The target is an EthD domain-containing protein from Sphingobium, with the sequence: MFKLIGLLKKRGDVDFEYFKDYYENKHAPYASEVLPVGRDYRRNYVKRLRVNGVEVDDAFEYDVVTEMWFDDEAGYEKFAAAMANDEIRRNIISDEEKFLDRSKSVIMIVEECGSK

The starting binder is an antibody Fv with the sequence: VH: DVQLQESGPSLVKPSQTLSLTCSVTGDSIAYDVWSWIRKFPGNRLEYMGFVHSEELIFYNPSLKSRISITRDTSKNQYYLDLNSVTTEDTATYYCANMKNGYWGQGTLVTVSA VL: DIVLTQSPATLSVTPGNSVSLSCRASQSINAMLHWYQQKSHESPRLLIKYTDILMSGIPSRFSGSGSGTDFTLSINSVETEDFGMYFCQQSYSLARTFGGGTKLEIK

Predicted starting complex, target first:
Amino acid sequence: MFKLIGLLKKRGDVDFEYFKDYYENKHAPYASEVLPVGRDYRRNYVKRLRVNGVEVDDAFEYDVVTEMWFDDEAGYEKFAAAMANDEIRRNIISDEEKFLDRSKSVIMIVEECGSK
Amino acid sequence: DVQLQESGPSLVKPSQTLSLTCSVTGDSIAYDVWSWIRKFPGNRLEYMGFVHSEELIFYNPSLKSRISITRDTSKNQYYLDLNSVTTEDTATYYCANMKNGYWGQGTLVTVSA
Amino acid sequence: DIVLTQSPATLSVTPGNSVSLSCRASQSINAMLHWYQQKSHESPRLLIKYTDILMSGIPSRFSGSGSGTDFTLSINSVETEDFGMYFCQQSYSLARTFGGGTKLEIK
């Protein structure tokens, strides 16, 4: 399993409900239309934070943890190649700017280790 | 189940505007990307464009001065307007949601004097 | 425009045999090539996305391969329901284009 993880920050001028509605009902469907987003495309909205074993009410620095799951590196490479296309990339970025603060968002490629 | 159905005139005169409606059931059009495709006599397919939101519309450059794709989310419909048609615009017109592979049945539009 | 050239134009096959259909792009489209089936009086049916990702509900006898400019749709052990037209389509450009099609027919 090859995974892309996004730690994404909402725009400061929108509330969380607008952010989640836009991502779930507009951006995610659009991205799935134009990009090979893998076998699974998940958005994990933070409900509760625990710091040092204690639950806290403070907002997490990021608003959503996004995952794209690819069967292998070749699947991720298809996604990366699609994002390297200028036309596709500009349209994805333009749509993201309607709800994301891209400057405070982080994308990671991870090595997933699971318990057997 | 998501279903798409094209409707509109089957005959249009040259220089007029071809106007088609796609009616969608089983899902809301507000939340996805919706396309028009046409198939010419002789099995040649042409992608015409899509609509997603006010700021995310695409028109095939070969048609961009003549084409308009719009939507009405309250009716769950989206529309094709193709201006200044000629006999070369005679085709079967499909509405589609490309990512899921949902297509309408198609409607033949003949452009003839 | 990115031109997709499909060959052969017509492919005759006895059910039970395997076939390969070719799609060649006029420039590299990476892996952004999709395959459709269209039977008489039906709408196009999406079989494969992004070269080799089989759509849900499509029989496992269908598979895709290739990259860059050369792509292949393979049908292992053709069944009578498989006869019809096959089109490739690229999404590398938003100005998407389709190939001219291959007719798969019995015999």

The site is largely helical. VH faces target residues Asn25, Lys26, Pro29, Tyr30, Ser32 and Glu33, while VL covers Leu35, Pro36 and the target's stretch from Lys78 to Ile88, and also reaches Glu33. Binder residues are marked VH or VL throughout, and unmarked residues belong to the target. Numbering is sequential along each chain and follows no antibody scheme. All structures and binding effects described here come from computation alone.

## Design 1: VH 32

The mutation is glycine in place of VH Asp32, and predicted affinity is down from the starting baseline. This CDR-H1 aspartate only grazes Pro29, yet the variant has no reliable bound arrangement. So faint a contact does not explain the loss, though glycine may loosen the loop.

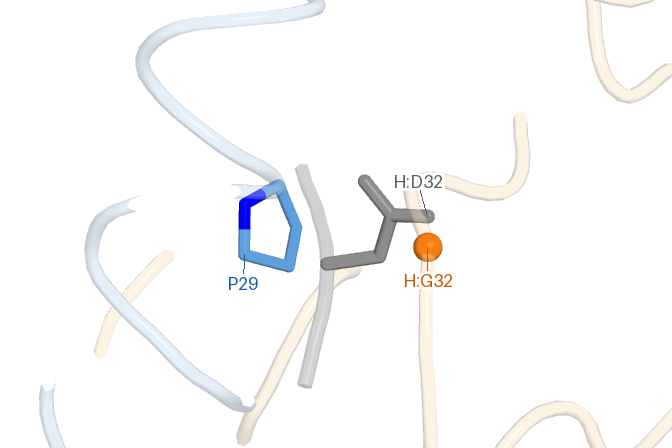
Glycine in place of VH Asp32 near target Pro29, with the old side chain gray, the new residue orange and target residues blue. In every panel, a dashed line is a polar contact in that particular model; the text goes by what most predictions agree on, which may be fewer bonds.

## Design 2: VL 96

Modeling suggests that, with phenylalanine in place of VL Arg96, the binder loses affinity. The CDR-L3 arginine forms a salt bridge with Glu33, and the variant cannot be placed with confidence. A neutral ring cannot pair with a carboxylate, so the missing charge is a likely cause.

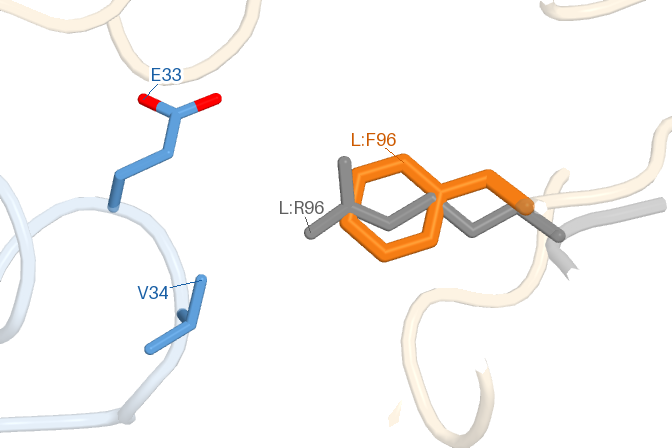
Phenylalanine in place of VL Arg96, with target Glu33 and Val34.

## Design 3: VH 55 and 99

For the variant with tyrosine in place of VH Glu55 and histidine in place of VH Lys99, computed binding strength shrinks. In the baseline, the CDR-H2 glutamate pairs with Lys98, while the CDR-H3 lysine lies against Ser32 and Glu33 and hydrogen-bonds to Glu33 and the Pro29 backbone. The new contacts are uncertain, and either mutation could be responsible.

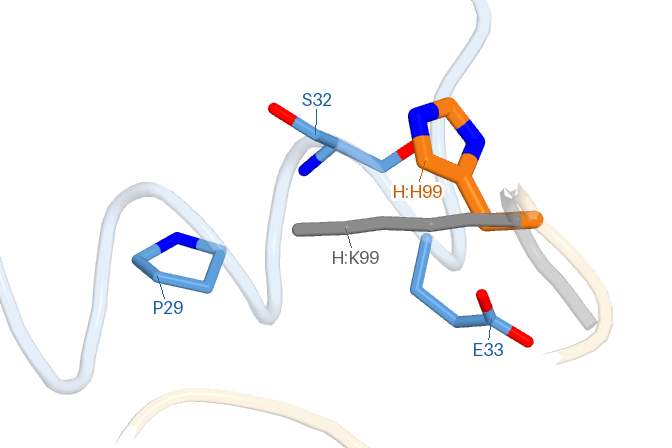
Histidine in place of VH Lys99, with target Pro29, Ser32 and Glu33.

## Design 4: VL 94

Isoleucine in place of VL Leu94 is predicted to reduce affinity compared with the baseline. The CDR-L3 leucine rests against Glu87 and shares a backbone hydrogen bond with it. No dependable pose emerges for the variant, but branching closer to the main chain may disturb that fit.

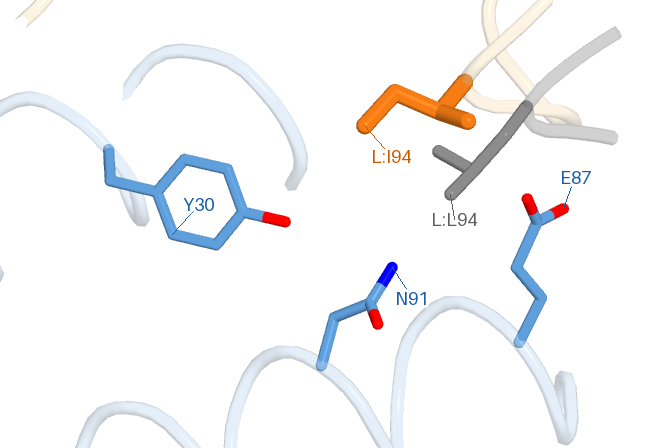
Isoleucine in place of VL Leu94, with target Tyr30, Glu87 and Asn91.

## Design 5: VH 32 and 98

With alanine in place of VH Asp32 and tyrosine in place of VH Met98, expected affinity stays about level, and the baseline is retained. Alanine brushes Pro29 as aspartate does. In CDR-H3, methionine's faint touch on Glu33 gives way to a tyrosine with no lasting contact. Neither original side chain appears indispensable.

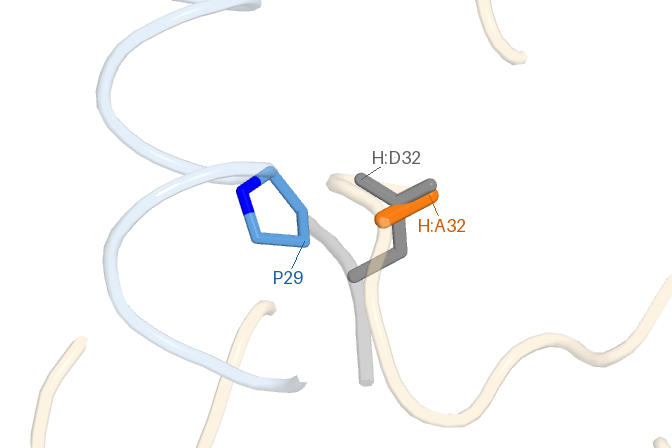
Alanine in place of VH Asp32, beside target Pro29.

## Design 6: VH 53 and VL 93

The mutations are aspartate in place of VH Ser53 and tyrosine in place of VL Ser93; predicted affinity is up, and both enter the baseline. In CDR-H2, where serine has no stable partner, aspartate meets Lys26 and forms a salt bridge. In CDR-L3, the larger tyrosine turns a marginal contact with Glu87 into packing. Elsewhere, VL Tyr50 gains a backbone hydrogen bond to Lys78, and VH Leu56 leaves Tyr30. Both charge pairing and added surface plausibly help, but their shares cannot be separated.

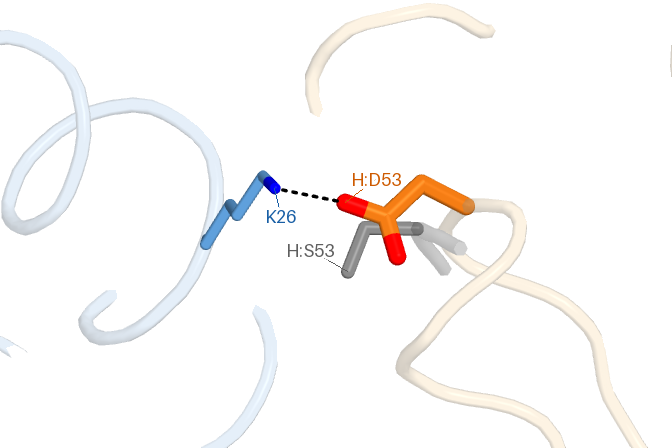
Aspartate in place of VH Ser53 beside target Lys26, with the old binder laid onto the new pose.

## Design 7: VH 99 and VL 94

Modeling suggests that, with glutamine in place of VH Lys99 and methionine in place of VL Leu94, the binder loses much of its affinity. In the baseline, the lysine contacts Ser32 and the leucine keeps its backbone hydrogen bond to Glu87. With both CDR3 loops altered, the binding geometry is unresolved, and this design alone cannot apportion the loss.

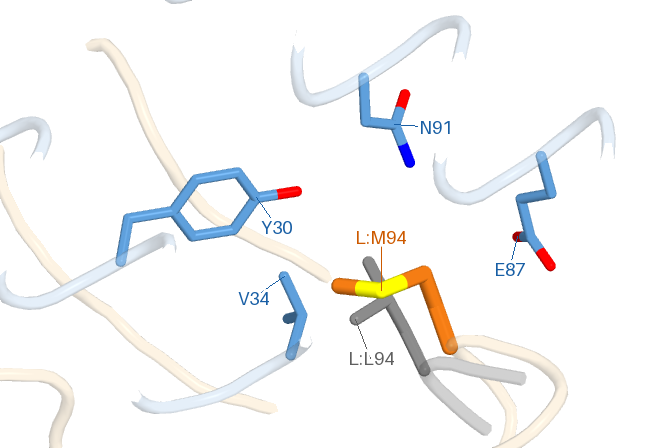
Methionine in place of VL Leu94, with target Tyr30, Val34, Glu87 and Asn91.

## Design 8: VH 98

For the variant with arginine in place of VH Met98, modeled binding strength shrinks sharply. Methionine scarcely reaches Glu33, and the variant has no trustworthy pose, so the contacts offer little explanation. CDR-H3 may accommodate a charge poorly here.

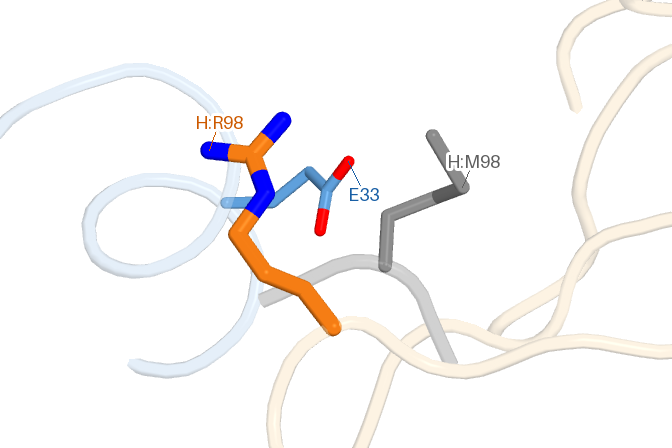
Arginine in place of VH Met98, near target Glu33.

## Design 9: VH 99

Glutamine in place of VH Lys99, compared with the baseline, is predicted to reduce affinity greatly. Lysine sits against Ser32, whereas glutamine's placement is uncertain. This mutation alone thus suffices for a loss like that of design 7. Lysine's reach or positive charge may matter beside the acidic Glu33, although no salt bridge is seen.

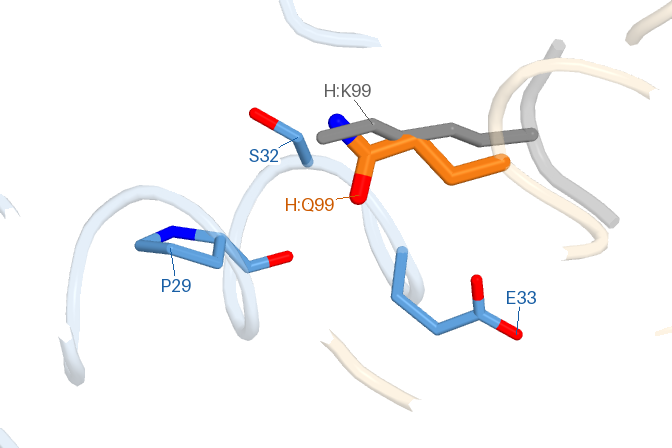
Glutamine in place of VH Lys99, with target Pro29, Ser32 and Glu33.

## Design 10: VH 52 and VL 31

With aspartate in place of VH His52 and tryptophan in place of VL Ala31, computed affinity falls far below the baseline. The CDR-H2 histidine hydrogen-bonds to the backbone of Asn25 and Lys26 and nestles against Lys26 and Pro29, while the CDR-L1 alanine abuts Lys78. The variant finds no convincing fit. Aspartate may fail to replace the ring's interactions, tryptophan may crowd Lys78, or both.

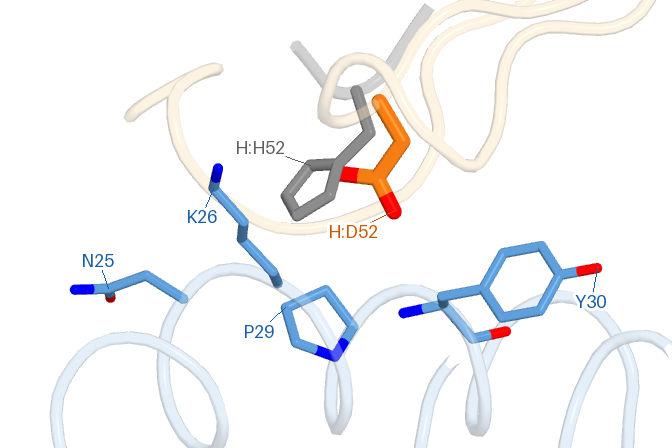
Aspartate in place of VH His52, with target Asn25, Lys26, Pro29 and Tyr30, the variant laid onto the earlier design's pose.

## Design 11: VL 30 and 50

The mutations are aspartate in place of VL Asn30 and tryptophan in place of VL Tyr50; predicted affinity is up, and both are carried forward. In CDR-L1, aspartate stays against Ala81 but lacks asparagine's hydrogen bond to its backbone. In CDR-L2, tryptophan gives up the hydrogen bond to the Leu35 backbone, keeps the backbone bond to Lys78, and extends the packing from Leu35 and Pro36 to Val34.

Meanwhile, VH Leu56 shifts from Lys26 back to Tyr30, VL Tyr92 loses a hydrogen bond to Asn85, and VL Tyr93 no longer packs against Glu87. Broader coverage of the nonpolar patch may outweigh these losses, though neither mutation is tested alone.

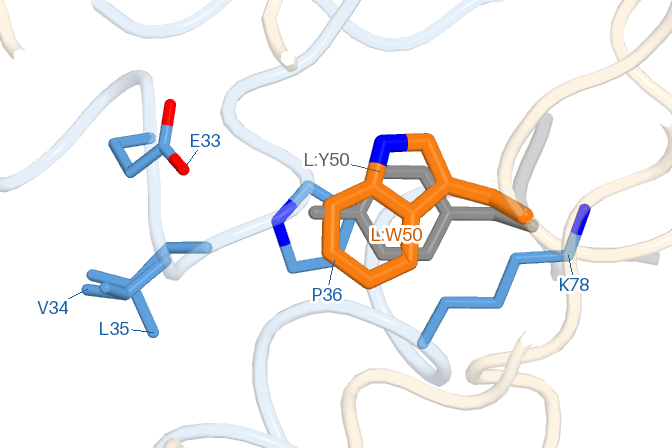
Tryptophan in place of VL Tyr50, with target Glu33, Val34, Leu35, Pro36 and Lys78.

## Design 12: VH 33 and 53

Modeling suggests that, with asparagine in place of VH Val33 and tryptophan in place of VH Asp53, the binder suffers a large loss of affinity. The CDR-H1 valine lies against Tyr30 and Glu33, and the aspartate pairs with Lys26; their replacements cannot be positioned reliably. A polar amide may suit valine's niche poorly, and a bulky indole may not fit beside Lys26.

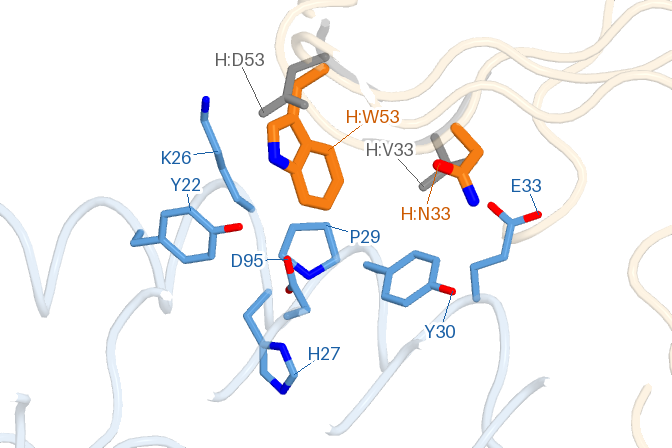
Asparagine in place of VH Val33 and tryptophan in place of VH Asp53, with target residues including Lys26, Tyr30 and Glu33.

## Design 13: VH 98

With arginine in place of VH Met98, now on the updated baseline, predicted binding strength shrinks steeply. Where methionine only skims Glu33, arginine packs against it, forms a salt bridge and hydrogen-bonds to its backbone. However, VH Lys99 loses contact with Ser32. The attractive new interactions may come at the cost of displacing this neighbor.

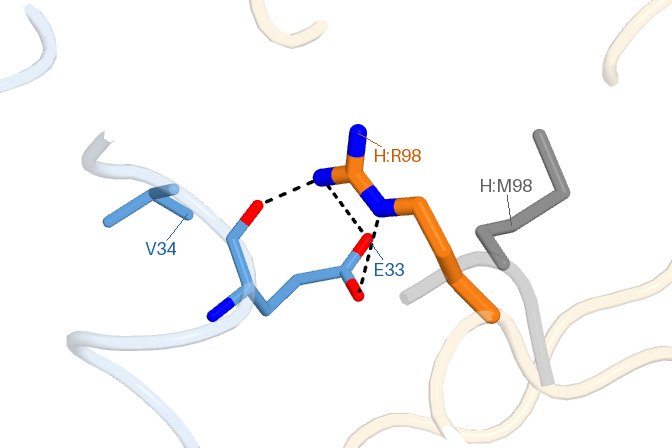
Arginine in place of VH Met98, with target Glu33 and Val34.

## Design 14: VH 31 and 53

Alanine in place of VH Tyr31, together with glycine in place of VH Asp53, is predicted to roughly preserve affinity, and the baseline stands. In CDR-H1, alanine contacts Asn25 as tyrosine does. Glycine forfeits the salt bridge and hardly reaches Lys26. Either that bridge contributes little, or the smaller residue at VH 31 offsets its loss.

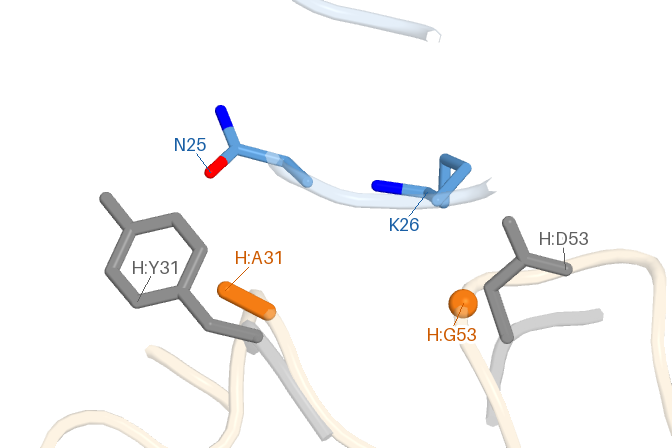
Alanine in place of VH Tyr31 and glycine in place of VH Asp53, with target Asn25 and Lys26.

## Design 15: VH 31

For the variant with serine in place of VH Tyr31, expected affinity rises, and it becomes the baseline. Both residues rest against Asn25, so the contacts do not explain the gain. A small side chain may sit more easily here, which would fit the compensation proposed for design 14.

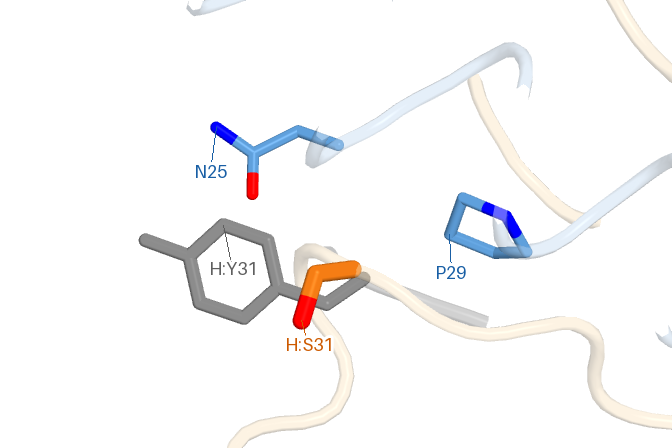
Serine in place of VH Tyr31, with target Asn25 and Pro29.

## Design 16: VH 32 and 98

The mutations are glycine in place of VH Asp32 and arginine in place of VH Met98, and predicted affinity is down. Glycine lightly touches Asn25 as well as Pro29, and arginine engages Glu33 as in design 13. VH Val33 gains contact with Tyr30, but VH Lys99 leaves Ser32, and VH His52 loses both its Pro29 packing and its bond to the Asn25 backbone. Each mutation is unfavorable alone on earlier baselines, and together they appear to unsettle nearby contacts.

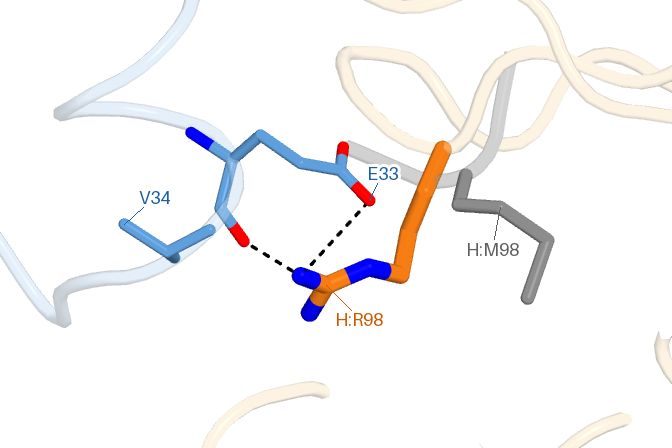
Arginine in place of VH Met98, beside target Glu33 and Val34.

## Design 17: VH 98 and 99

Modeling suggests that, with arginine in place of VH Met98 and glutamine in place of VH Lys99, the binder loses a great deal of affinity. Arginine turns a faint contact with Glu33 into packing and a salt bridge, but glutamine only grazes Ser32 and Glu33, without lysine's close fit against Ser32. A positive charge one position earlier apparently cannot substitute for the lysine.

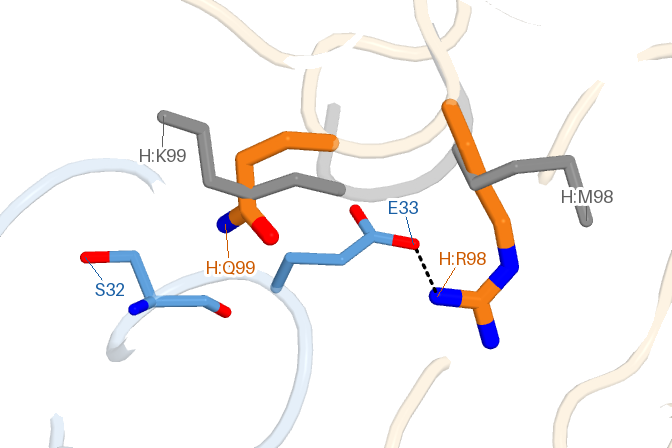
Arginine in place of VH Met98 and glutamine in place of VH Lys99, with target Ser32 and Glu33.

## The resulting design

Design 15 is the best overall, with the sequence: VH: DVQLQESGPSLVKPSQTLSLTCSVTGDSIASDVWSWIRKFPGNRLEYMGFVHDEELIFYNPSLKSRISITRDTSKNQYYLDLNSVTTEDTATYYCANMKNGYWGQGTLVTVSA VL: DIVLTQSPATLSVTPGNSVSLSCRASQSIDAMLHWYQQKSHESPRLLIKWTDILMSGIPSRFSGSGSGTDFTLSINSVETEDFGMYFCQQSYYLARTFGGGTKLEIK

It differs from the start in carrying VH Ser31 and Asp53 and VL Asp30, Trp50 and Tyr93. It is predicted to bind far better than the starting Fv, and its interface is modeled with moderate confidence.

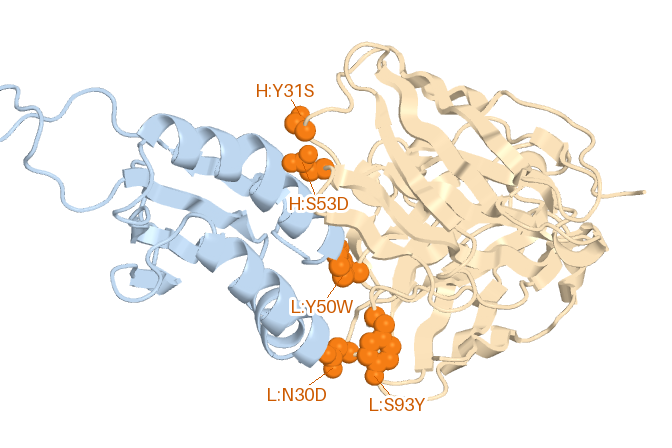
The final complex, with the target pale blue, the binder pale orange and side chains that differ from the start as orange spheres.

## What the target favors

Around Ser32 and Glu33, the predictions favor long, basic side chains at VH 99 and VL 96, with valine retained at VH 33. Along Asn25 to Tyr30, they favor a small residue at VH 31, a hydrogen-bonding histidine at VH 52, and nonpolar packing by VH Phe50 and Leu56. Aspartates at VH 53 and VL 52 complement Lys26 and Lys78, although neither bridge is shown to be essential.

Elsewhere on VL, the favored design sets a large aromatic at position 50 against Leu35 and Pro36, introduced together with VL Asp30. It keeps VL Ala31 beside Lys78, VL Met32 against Ala82 and Ile88, VL Tyr92 at Asn85 and VL Leu94 at Glu87.

The predictions argue against glycine at VH 32, glutamine at VH 99, isoleucine at VL 94 and phenylalanine at VL 96. Tryptophan at VL 31 or VH 53, aspartate at VH 52 and asparagine at VH 33 are suspect, but only from paired mutations. Arginine at VH 98 lowers predicted affinity in every setting tried, even where it forms a salt bridge with Glu33.